# A minibinder against a bacterial deaminase, change by change

The starting design is a 92-residue minibinder that lays a four-stranded sheet across helices and loops of its target, a bacterial 2-iminobutanoate/2-iminopropanoate deaminase.

Starting design: RRPDSVVVEPGYVQIFYRFSSKEAVRRERERALEDLRELVRRTEFARVAVNAYIPAGKKPFVLFYLYNRSLSREEAEELARAAIRVAEREIR

Target: MTIERLAGDARGRSRAVAYEGRVYTVATAADTTLDIAGQTAQTLAVIDRNLTDCGSNRTRILSATVYLVDITRKSEMDSVWNDWIGPDNWPQRACVGAALHGDTVVEITIVAAR

Here is the predicted structure of the unmutated complex.
């Protein structure tokens, strides 16, 4: 079976990869001057684009891992996530604290069904 | 008014507005979205999405997201300028 790779602007990595009915993608916000809620919103919008470009969407997410610089602010990220994911198609999810590059405060990696 | 944040990349535009209240979001979002959807129908943008969020303890915001996987960077930038003009006209 063919591995499909959607090129992004970053060297050494794809913005999304599709293989055997699954889509793999990760995102952060482009405007890191925003607070955690704003960065979460931008991150989720990039994920929407990447899933759509691979023939998927947010209702088909299987697994998500959320990395936060400040885990004590999880509820602010959650308010954006919960509104975005809606009531019906909840993936399994981990949310953990981690150091992130530069002024990025949230990073989200996704596995979705195609 | 001017957006609080604009991101223009190959294939998409994100236009971000912070509001003072949830009520302001409800008043102004739909006007801008209607005009942005019309722009999308008349241009090369594949679709427009809008997300409105009310984070705990923070002022609410709206993110307009326009994208087309088939547009060149130059085409996306041109249409981004049109989308920003629409949003600036409609958002007070």
């Amino acid at each position: 079976m063919t591995i499909e790779r959607l090129a992004g602007d970053a060297r050494g990595r794809s913005r999304a990869v599709a293989y055997e009915g699954r889509v793999y993608t990760v995102a952060t916000a482009a405007d890191t001057t925003l607070d955690i809620a704003g960065q979460t919103a931008q991150t989720l919008a990039v994920i929407d684009r990447n899933l759509t470009d691979c023939g998927s969407n947010r209702t088909r997410i299987l697994s998500a891992t959320v990395y936060l610089v400040d885990i004590t602010r999880k509820s602010e990220m959650d308010s954006v996530w919960n509104d975005w994911i809606g009531p019906d198609n909840w993936p399994q999810r981990a949310c953990v604290g981690a150091a992130l590059h530069g002024d990025t405060v949230v990073e989200i990696t996704i596995v979705a069904a195609r | 008014r001017r957006p609080d944040s604009v991101v223009v990349e190959p294939g998409y535009v994100q236009i971000f507005y912070r509001f003072s209240s949830k009520e302001a979001v409800r008043r102004e979002r739909e006007r801008a979205l209607e005009d942005l959807r019309e722009l999308v129908r008349r241009t090369e943008f594949a679709r427009v999405a809008v997300n409105a969020y009310i984070p705990a303890g923070k002022k609410p915001f709206v993110l307009f997201y326009l994208y087309n996987r088939s547009l060149s960077r130059e085409e996306a930038e041109e249409l981004a300028r049109a989308a920003i003009r629409v949003a600036e006209r409609e958002i007070r």

The binder's Phe16, Phe61, Leu63 and Tyr65 cover a patch of mostly small target residues: Leu34, Ala37, Gly38, Ala41 and Ala45. Around it, the binder's Ser5, Arg18 and Arg69 make polar contacts with target Asp31, Asp35 and Asp53, respectively.

All structures and binding effects here are computed, not measured. Each step makes one change to the current lead, the best design so far.

## Step 1: F16V

Q: Should F16V bind the target worse than the starting design?

A: Yes, far worse by prediction. On strand 2, the binder's Phe16 rests against target Leu34 and Gly38, whereas the valine variant has no reliable modelled pose. Glycine leaves room for a large ring, and valine is probably too short to fill it. Phe16 stays.

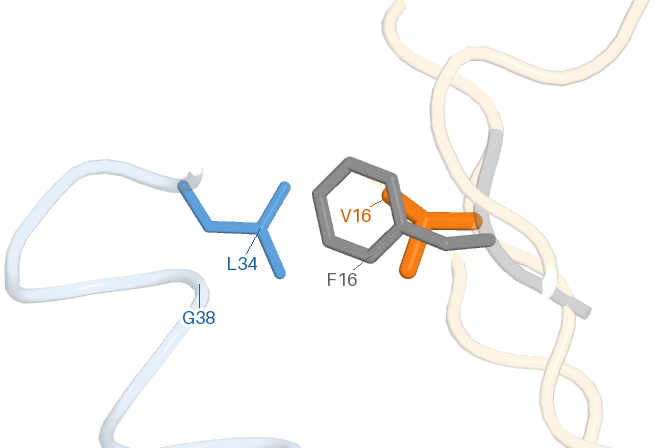
F16V beside target Leu34 and Gly38, with the old side chain gray, the new one orange and target residues blue. Here and below, any dashes link polar atoms that lie close in one sampled model; the text goes by what most predictions agree on, which may be fewer bonds.

## Step 2: Y65K

Q: Any binding benefit from Y65K?

A: None; it is a severe predicted liability. The binder's Tyr65, on strand 4, covers target Ala45. With lysine the binder cannot be placed with confidence, perhaps because a charge is costly to bury against alanine. Tyr65 is kept.

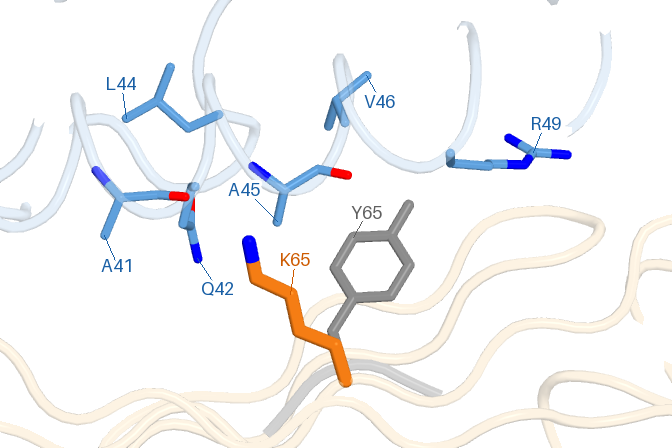
Y65K laid onto the earlier pose, near target Ala41, Ala45 and Arg49.

## Step 3: S5K

Q: S5K: good idea or bad idea for binding?

A: Bad idea; predicted binding drops sharply. The binder's Ser5, on strand 1, hydrogen-bonds to target Asp31. Lysine could in principle pair with that acid, yet no convincing complex emerges, so the site may lack room for it. Ser5 remains.

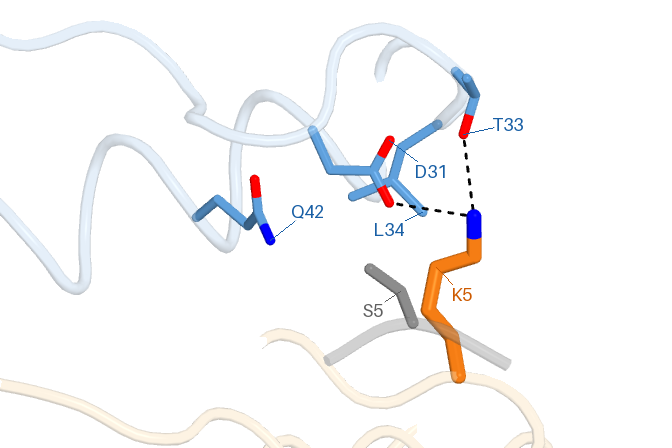
S5K with target Asp31, Thr33, Leu34 and Gln42.

## Step 4: P55H

Q: Is P55H expected to bind worse than the current lead?

A: No, it is predicted to bind better. On strand 3, the binder's Pro55 touches only target Ala37. Histidine keeps that contact, reaches target Val80 and hydrogen-bonds to Ser79, so the larger ring may help by spanning the two helices. The binder's Tyr53 also shifts toward target Ala45, Asp48 and Trp84, while binder Gln14 loses a hydrogen bond. P55H is carried forward.

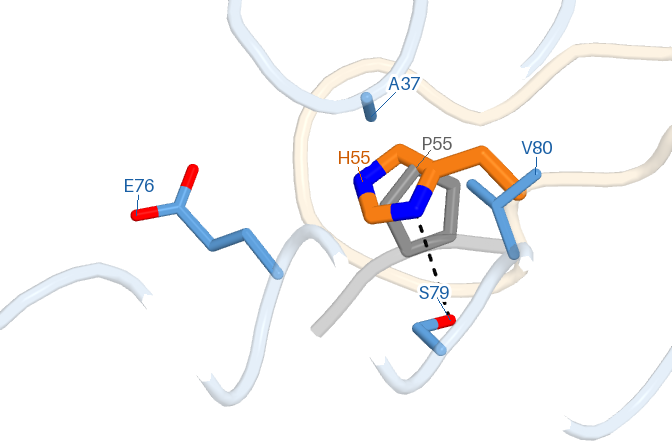
P55H with target Ala37, Glu76, Ser79 and Val80.

## Step 5: Y12L

Q: Does Y12L bring any binding benefit?

A: Yes, a predicted benefit. In the current lead, Tyr12 on strand 2 only grazes target Arg49. Leucine settles against both Val46 and Arg49 of the target, suggesting that a compact nonpolar side chain fits better. The binder's Glu9 also gains a salt bridge to that arginine. Y12L joins the lead.

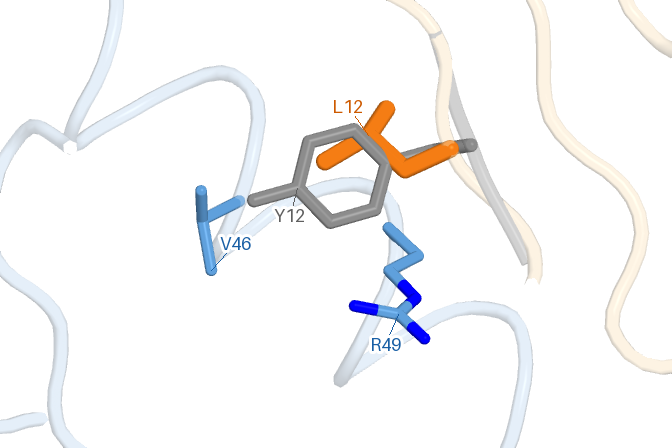
Y12L near target Val46 and Arg49, with the old binder laid onto the new pose.

## Step 6: S5R

Q: Is S5R a good or a bad idea?

A: A bad one; computed binding falls steeply. Arginine replaces serine's hydrogen bond to target Asp31 with packing and a salt bridge, but the binder's Arg18 loses its bridge to target Asp35. A long side chain here may disturb neighboring contacts even when it finds a partner. The lead keeps Ser5.

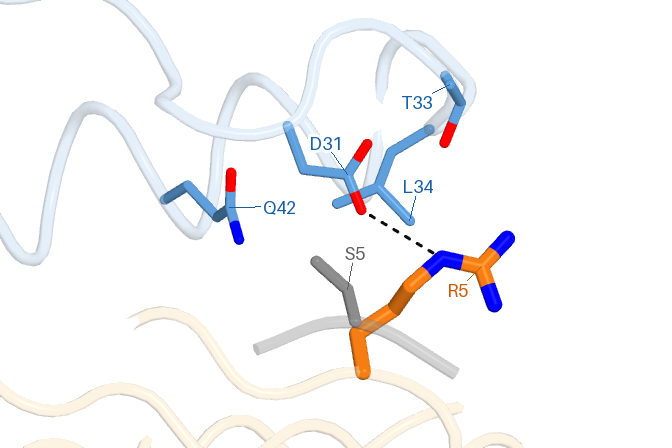
S5R with target Asp31, Thr33, Leu34 and Gln42.

## Step 7: L12D

Q: Should L12D bind worse than the current lead?

A: Yes, it is predicted to be far worse. Aspartate forms a salt bridge with target Arg49 but gives up leucine's contact with target Val46. The binder's Glu9 and the backbone of its Pro10 both lose their bonds to that arginine, so the new acid appears to compete with existing partners. Leu12 stays.

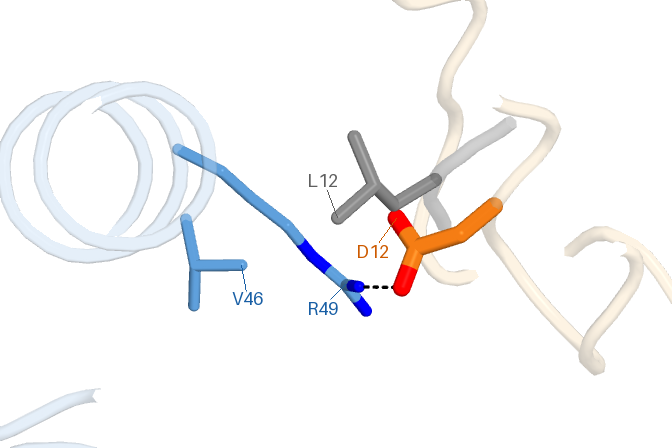
L12D with target Val46 and Arg49.

## Step 8: L12E

Q: Anything to gain from L12E?

A: No, it is a predicted liability, though milder than L12D. Glutamate also pairs with target Arg49 at the expense of binder Glu9, and leucine's packing is lost. The backbone hydrogen bond from binder Pro10 survives this time, which may soften the loss. Leu12 is retained.

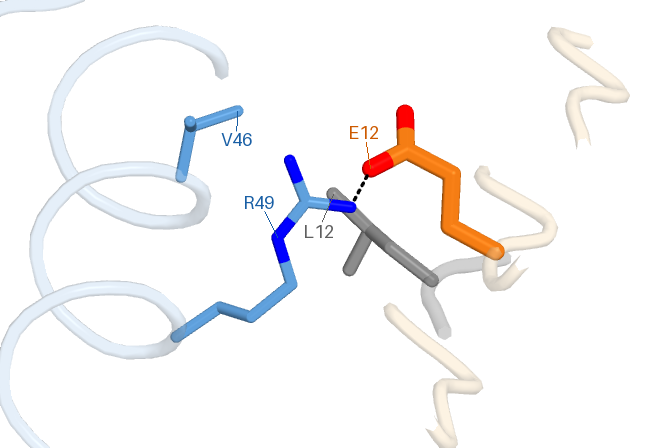
L12E with target Val46 and Arg49.

## Step 9: S5Y

Q: S5Y: good or bad for binding?

A: Bad; predicted binding is much weaker. Tyrosine has a hydroxyl like the one serine offers target Asp31, but carries it on a bulky ring, and the variant finds no dependable pose. Taken with lysine and arginine, this points to size as the likely problem. Ser5 stays.

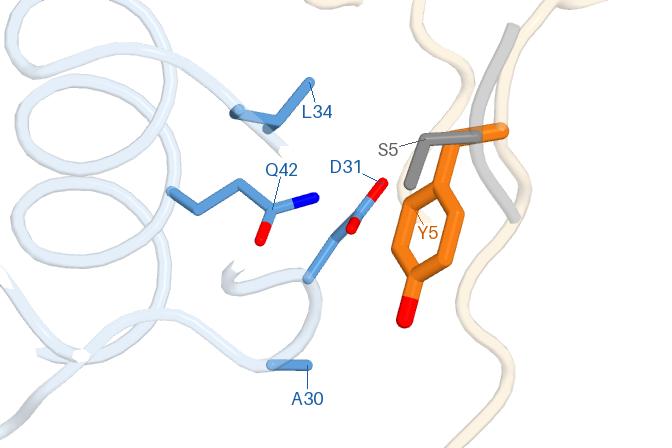
S5Y with target Ala30, Asp31, Leu34 and Gln42.

## Step 10: R18I

Q: Would R18I be expected to weaken binding?

A: Yes, modelled binding is worse. The binder's Arg18, on strand 2, forms a salt bridge with target Asp35, while isoleucine makes no lasting contact. Binder Lys59 picks up the acid, apparently without making up the loss, and binder Phe61 slips off target Gly38. Arg18 is kept.

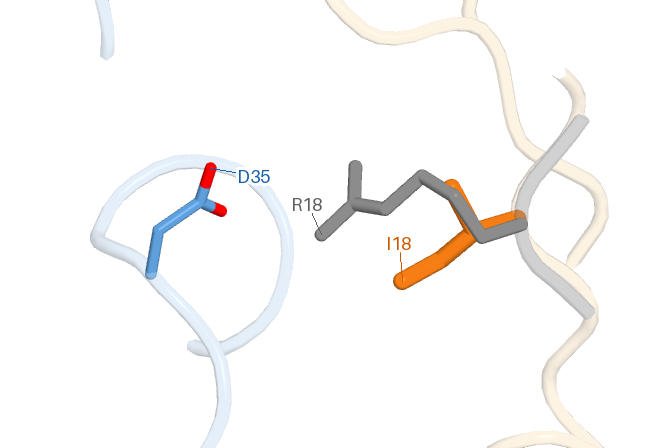
R18I with target Asp35.

## Step 11: H55Y

Q: Any binding benefit from H55Y?

A: No predicted benefit, and no harm. In the current lead, His55 lies against target Ser79 and Val80; tyrosine lies against Ala37 and Val80. Both rings reach the valine, which may be why they serve about equally well. His55 remains.

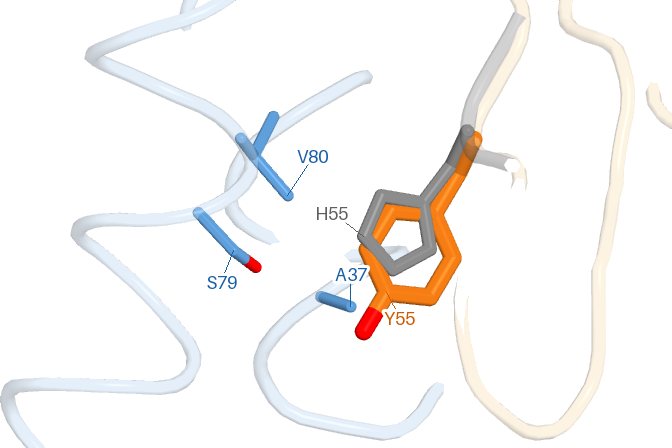
H55Y with target Ala37, Ser79 and Val80.

## Step 12: Y53I

Q: Y53I: good idea or bad idea?

A: Good idea; predicted affinity rises. The binder's Tyr53, on strand 3, touches target Ala41, Val80, Asp83 and Trp84 and hydrogen-bonds to the Val80 backbone. Isoleucine instead nestles among target Ala41, Leu44, Ala45 and Trp84, a nonpolar group that plausibly suits a branched hydrocarbon. Nearby, binder Ile54 meets target Asp83 and binder His55 bonds to Ser79, although binder Leu12 leaves Val46. Y53I is carried forward.

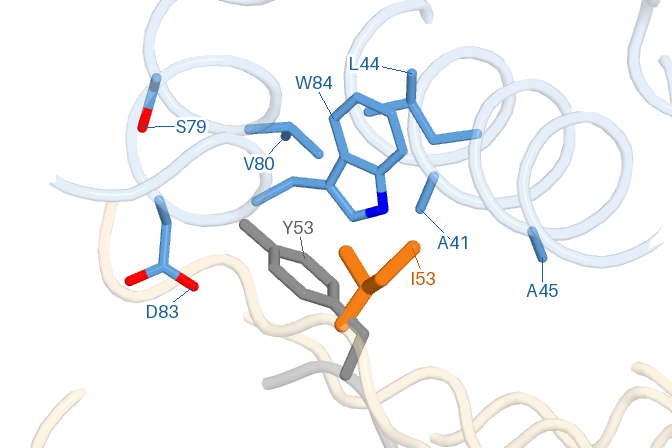
Y53I with target Ala41, Leu44, Ala45, Val80, Asp83 and Trp84.

## Step 13: G11H

Q: Should G11H bind worse than the current lead?

A: No, about the same by prediction. The binder's loop residue Gly11 only brushes target Arg49, whereas histidine hydrogen-bonds to target Arg15, and binder Leu12 regains target Val46. The new bond may be worth little more than the bonds to water it replaces. Gly11 stays.

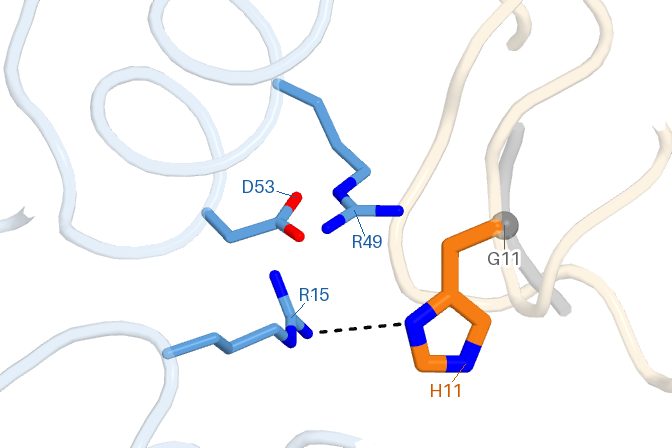
G11H with target Arg15, Arg49 and Asp53.

## Step 14: Y65I

Q: Does binding gain anything from Y65I?

A: Neither gain nor harm is predicted. The binder's Tyr65 now rests on target Ala45 and Asp48 and hydrogen-bonds to Asp48 and Arg58. Isoleucine keeps only the Ala45 contact, with some packing reshuffled elsewhere. Set beside Y65K, this suggests that uncharged cover for the alanine matters more than the hydrogen bonds. The lead keeps Tyr65.

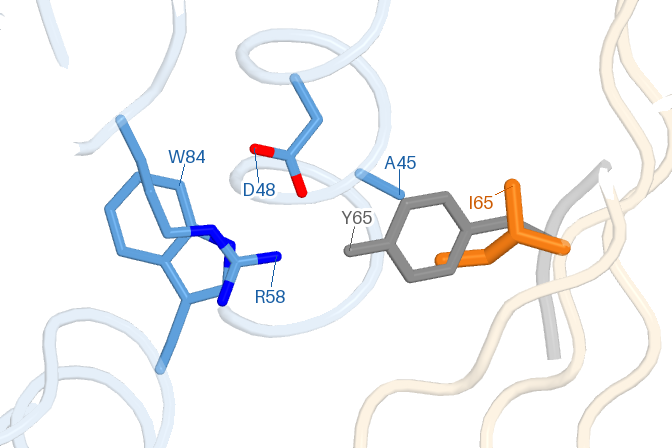
Y65I with target Ala45, Asp48, Arg58 and Trp84.

## Step 15: L63K

Q: Is L63K good or bad for binding?

A: Bad; computed binding drops a long way. The binder's Leu63, on strand 4, presses against target Ala41 and Gln42 in the middle of the interface. The lysine variant yields no trustworthy pose, probably because its charge would be shut away from water. Leu63 remains.

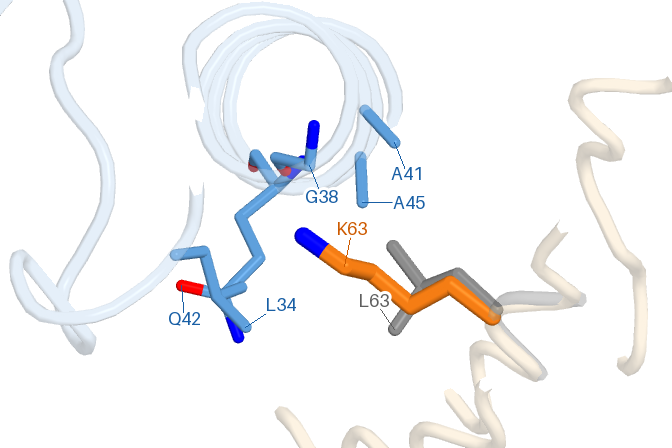
L63K laid onto the earlier pose, near target Gly38, Ala41, Gln42 and Ala45.

## Step 16: F61H

Q: Is F61H likely to bind worse than the current lead?

A: Yes, the prediction is far worse. The binder's Phe61, also on strand 4, spreads over target Ala37, Gly38 and Ala41. With histidine, the binder's placement becomes uncertain. These target residues offer no side-chain hydrogen bonds, so a smaller, polar ring is presumably a poor match. Phe61 stays.

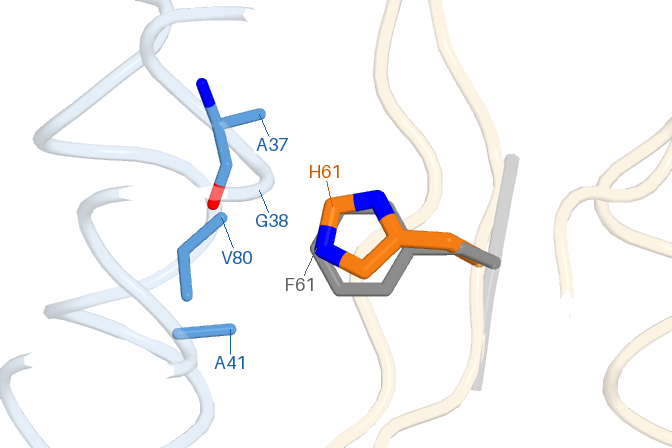
F61H laid onto the earlier pose, near target Ala37, Gly38, Ala41 and Val80.

## Step 17: R29G

Q: Any binding benefit from R29G?

A: Yes, a predicted one. Position 29 lies in the binder's first helix, where neither arginine nor glycine makes steady contact with the target. Elsewhere, binder His55 gains packing with target Ser79 and a hydrogen bond to Asp83, and binder Phe61 reaches target Val80, while the binder's Ile53 and Ile54 lose some packing. These mixed shifts do not explain the gain. R29G joins the lead.

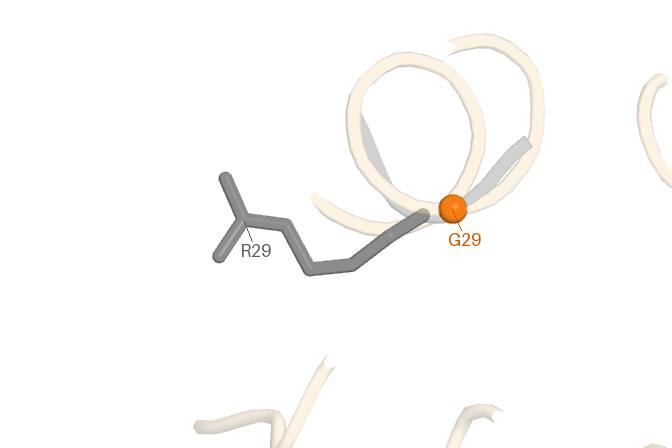
R29G, with no target residue close enough to be drawn.

## Step 18: N51G

Q: N51G: good idea or bad idea?

A: Neither, really; predicted binding holds steady. The binder's Asn51, on strand 3, only skims target Asp48 and Arg58, and glycine makes no stable contact. There seems to be little to lose. Asn51 is kept.

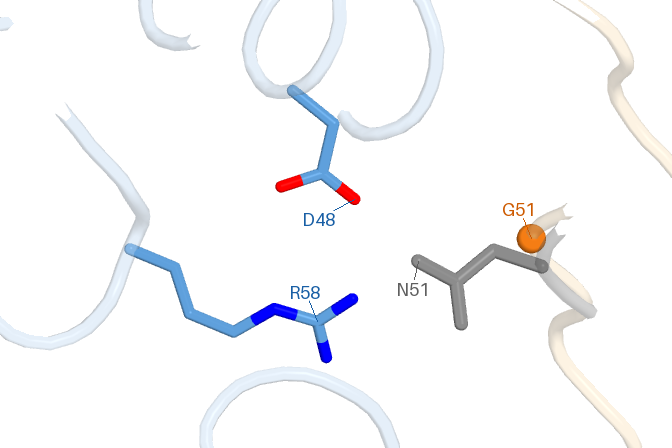
N51G with target Asp48 and Arg58.

## Step 19: E9I

Q: Should E9I bind worse than the current lead?

A: No, modelled binding is about the same. The binder's Glu9, on strand 1, forms a salt bridge with target Arg49, which isoleucine hardly reaches. Binder Gln14 meanwhile gains hydrogen bonds to target Gln42. These may compensate, or the bridge may contribute little. Glu9 stays.

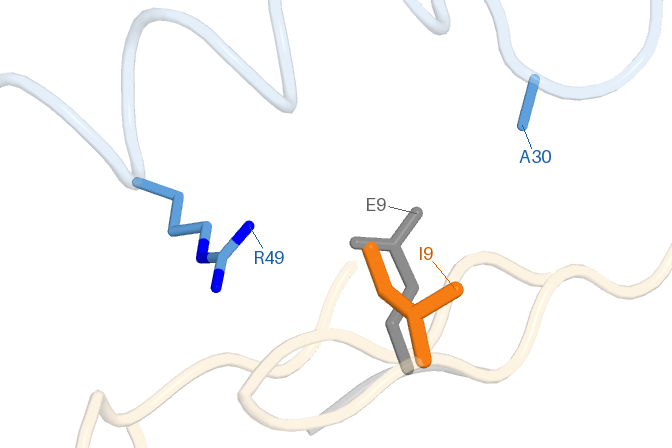
E9I with target Ala30 and Arg49.

## The resulting design

The best design carries P55H, Y12L, Y53I and R29G. It is predicted to bind far better than the start, with a confidently modelled interface.

Final sequence: RRPDSVVVEPGLVQIFYRFSSKEAVRREGERALEDLRELVRRTEFARVAVNAIIHAGKKPFVLFYLYNRSLSREEAEELARAAIRVAEREIR

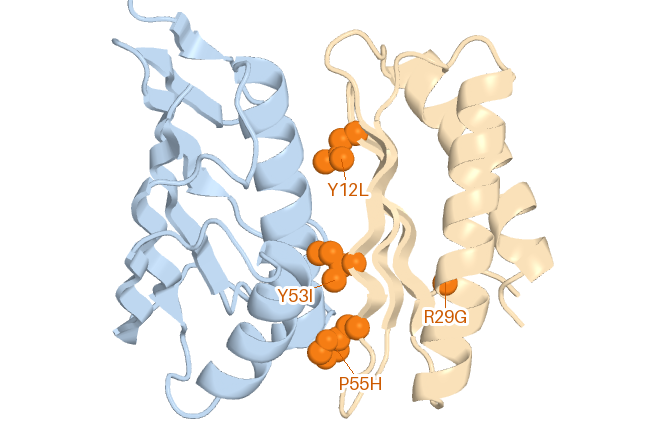
The final complex, target pale blue and binder pale orange, with side chains that differ from the start as orange spheres.

## What this target wants from a binder

The predictions favor a nonpolar sheet face over target Leu34, Ala37, Gly38, Ala41 and Ala45. On the binder, that means phenylalanine at 16 and 61, leucine at 63, and tyrosine or isoleucine at 65. They also favor isoleucine at 53 against target Ala41 and Trp84, a histidine or tyrosine ring at 55 reaching target Val80, and leucine at 12 beside target Arg49.

Along the target's acidic loop, they favor a small serine at binder position 5 for Asp31 and arginine at 18 for Asp35. Binder positions 9, 11 and 51 tolerate the changes tried, and glycine at 29 helps for no evident reason.

The predictions argue against lysine at binder positions 63 and 65, valine at 16, histidine at 61, bulky side chains at 5 and acids at 12. A new salt bridge is no guarantee of better predicted binding, especially when it displaces existing contacts.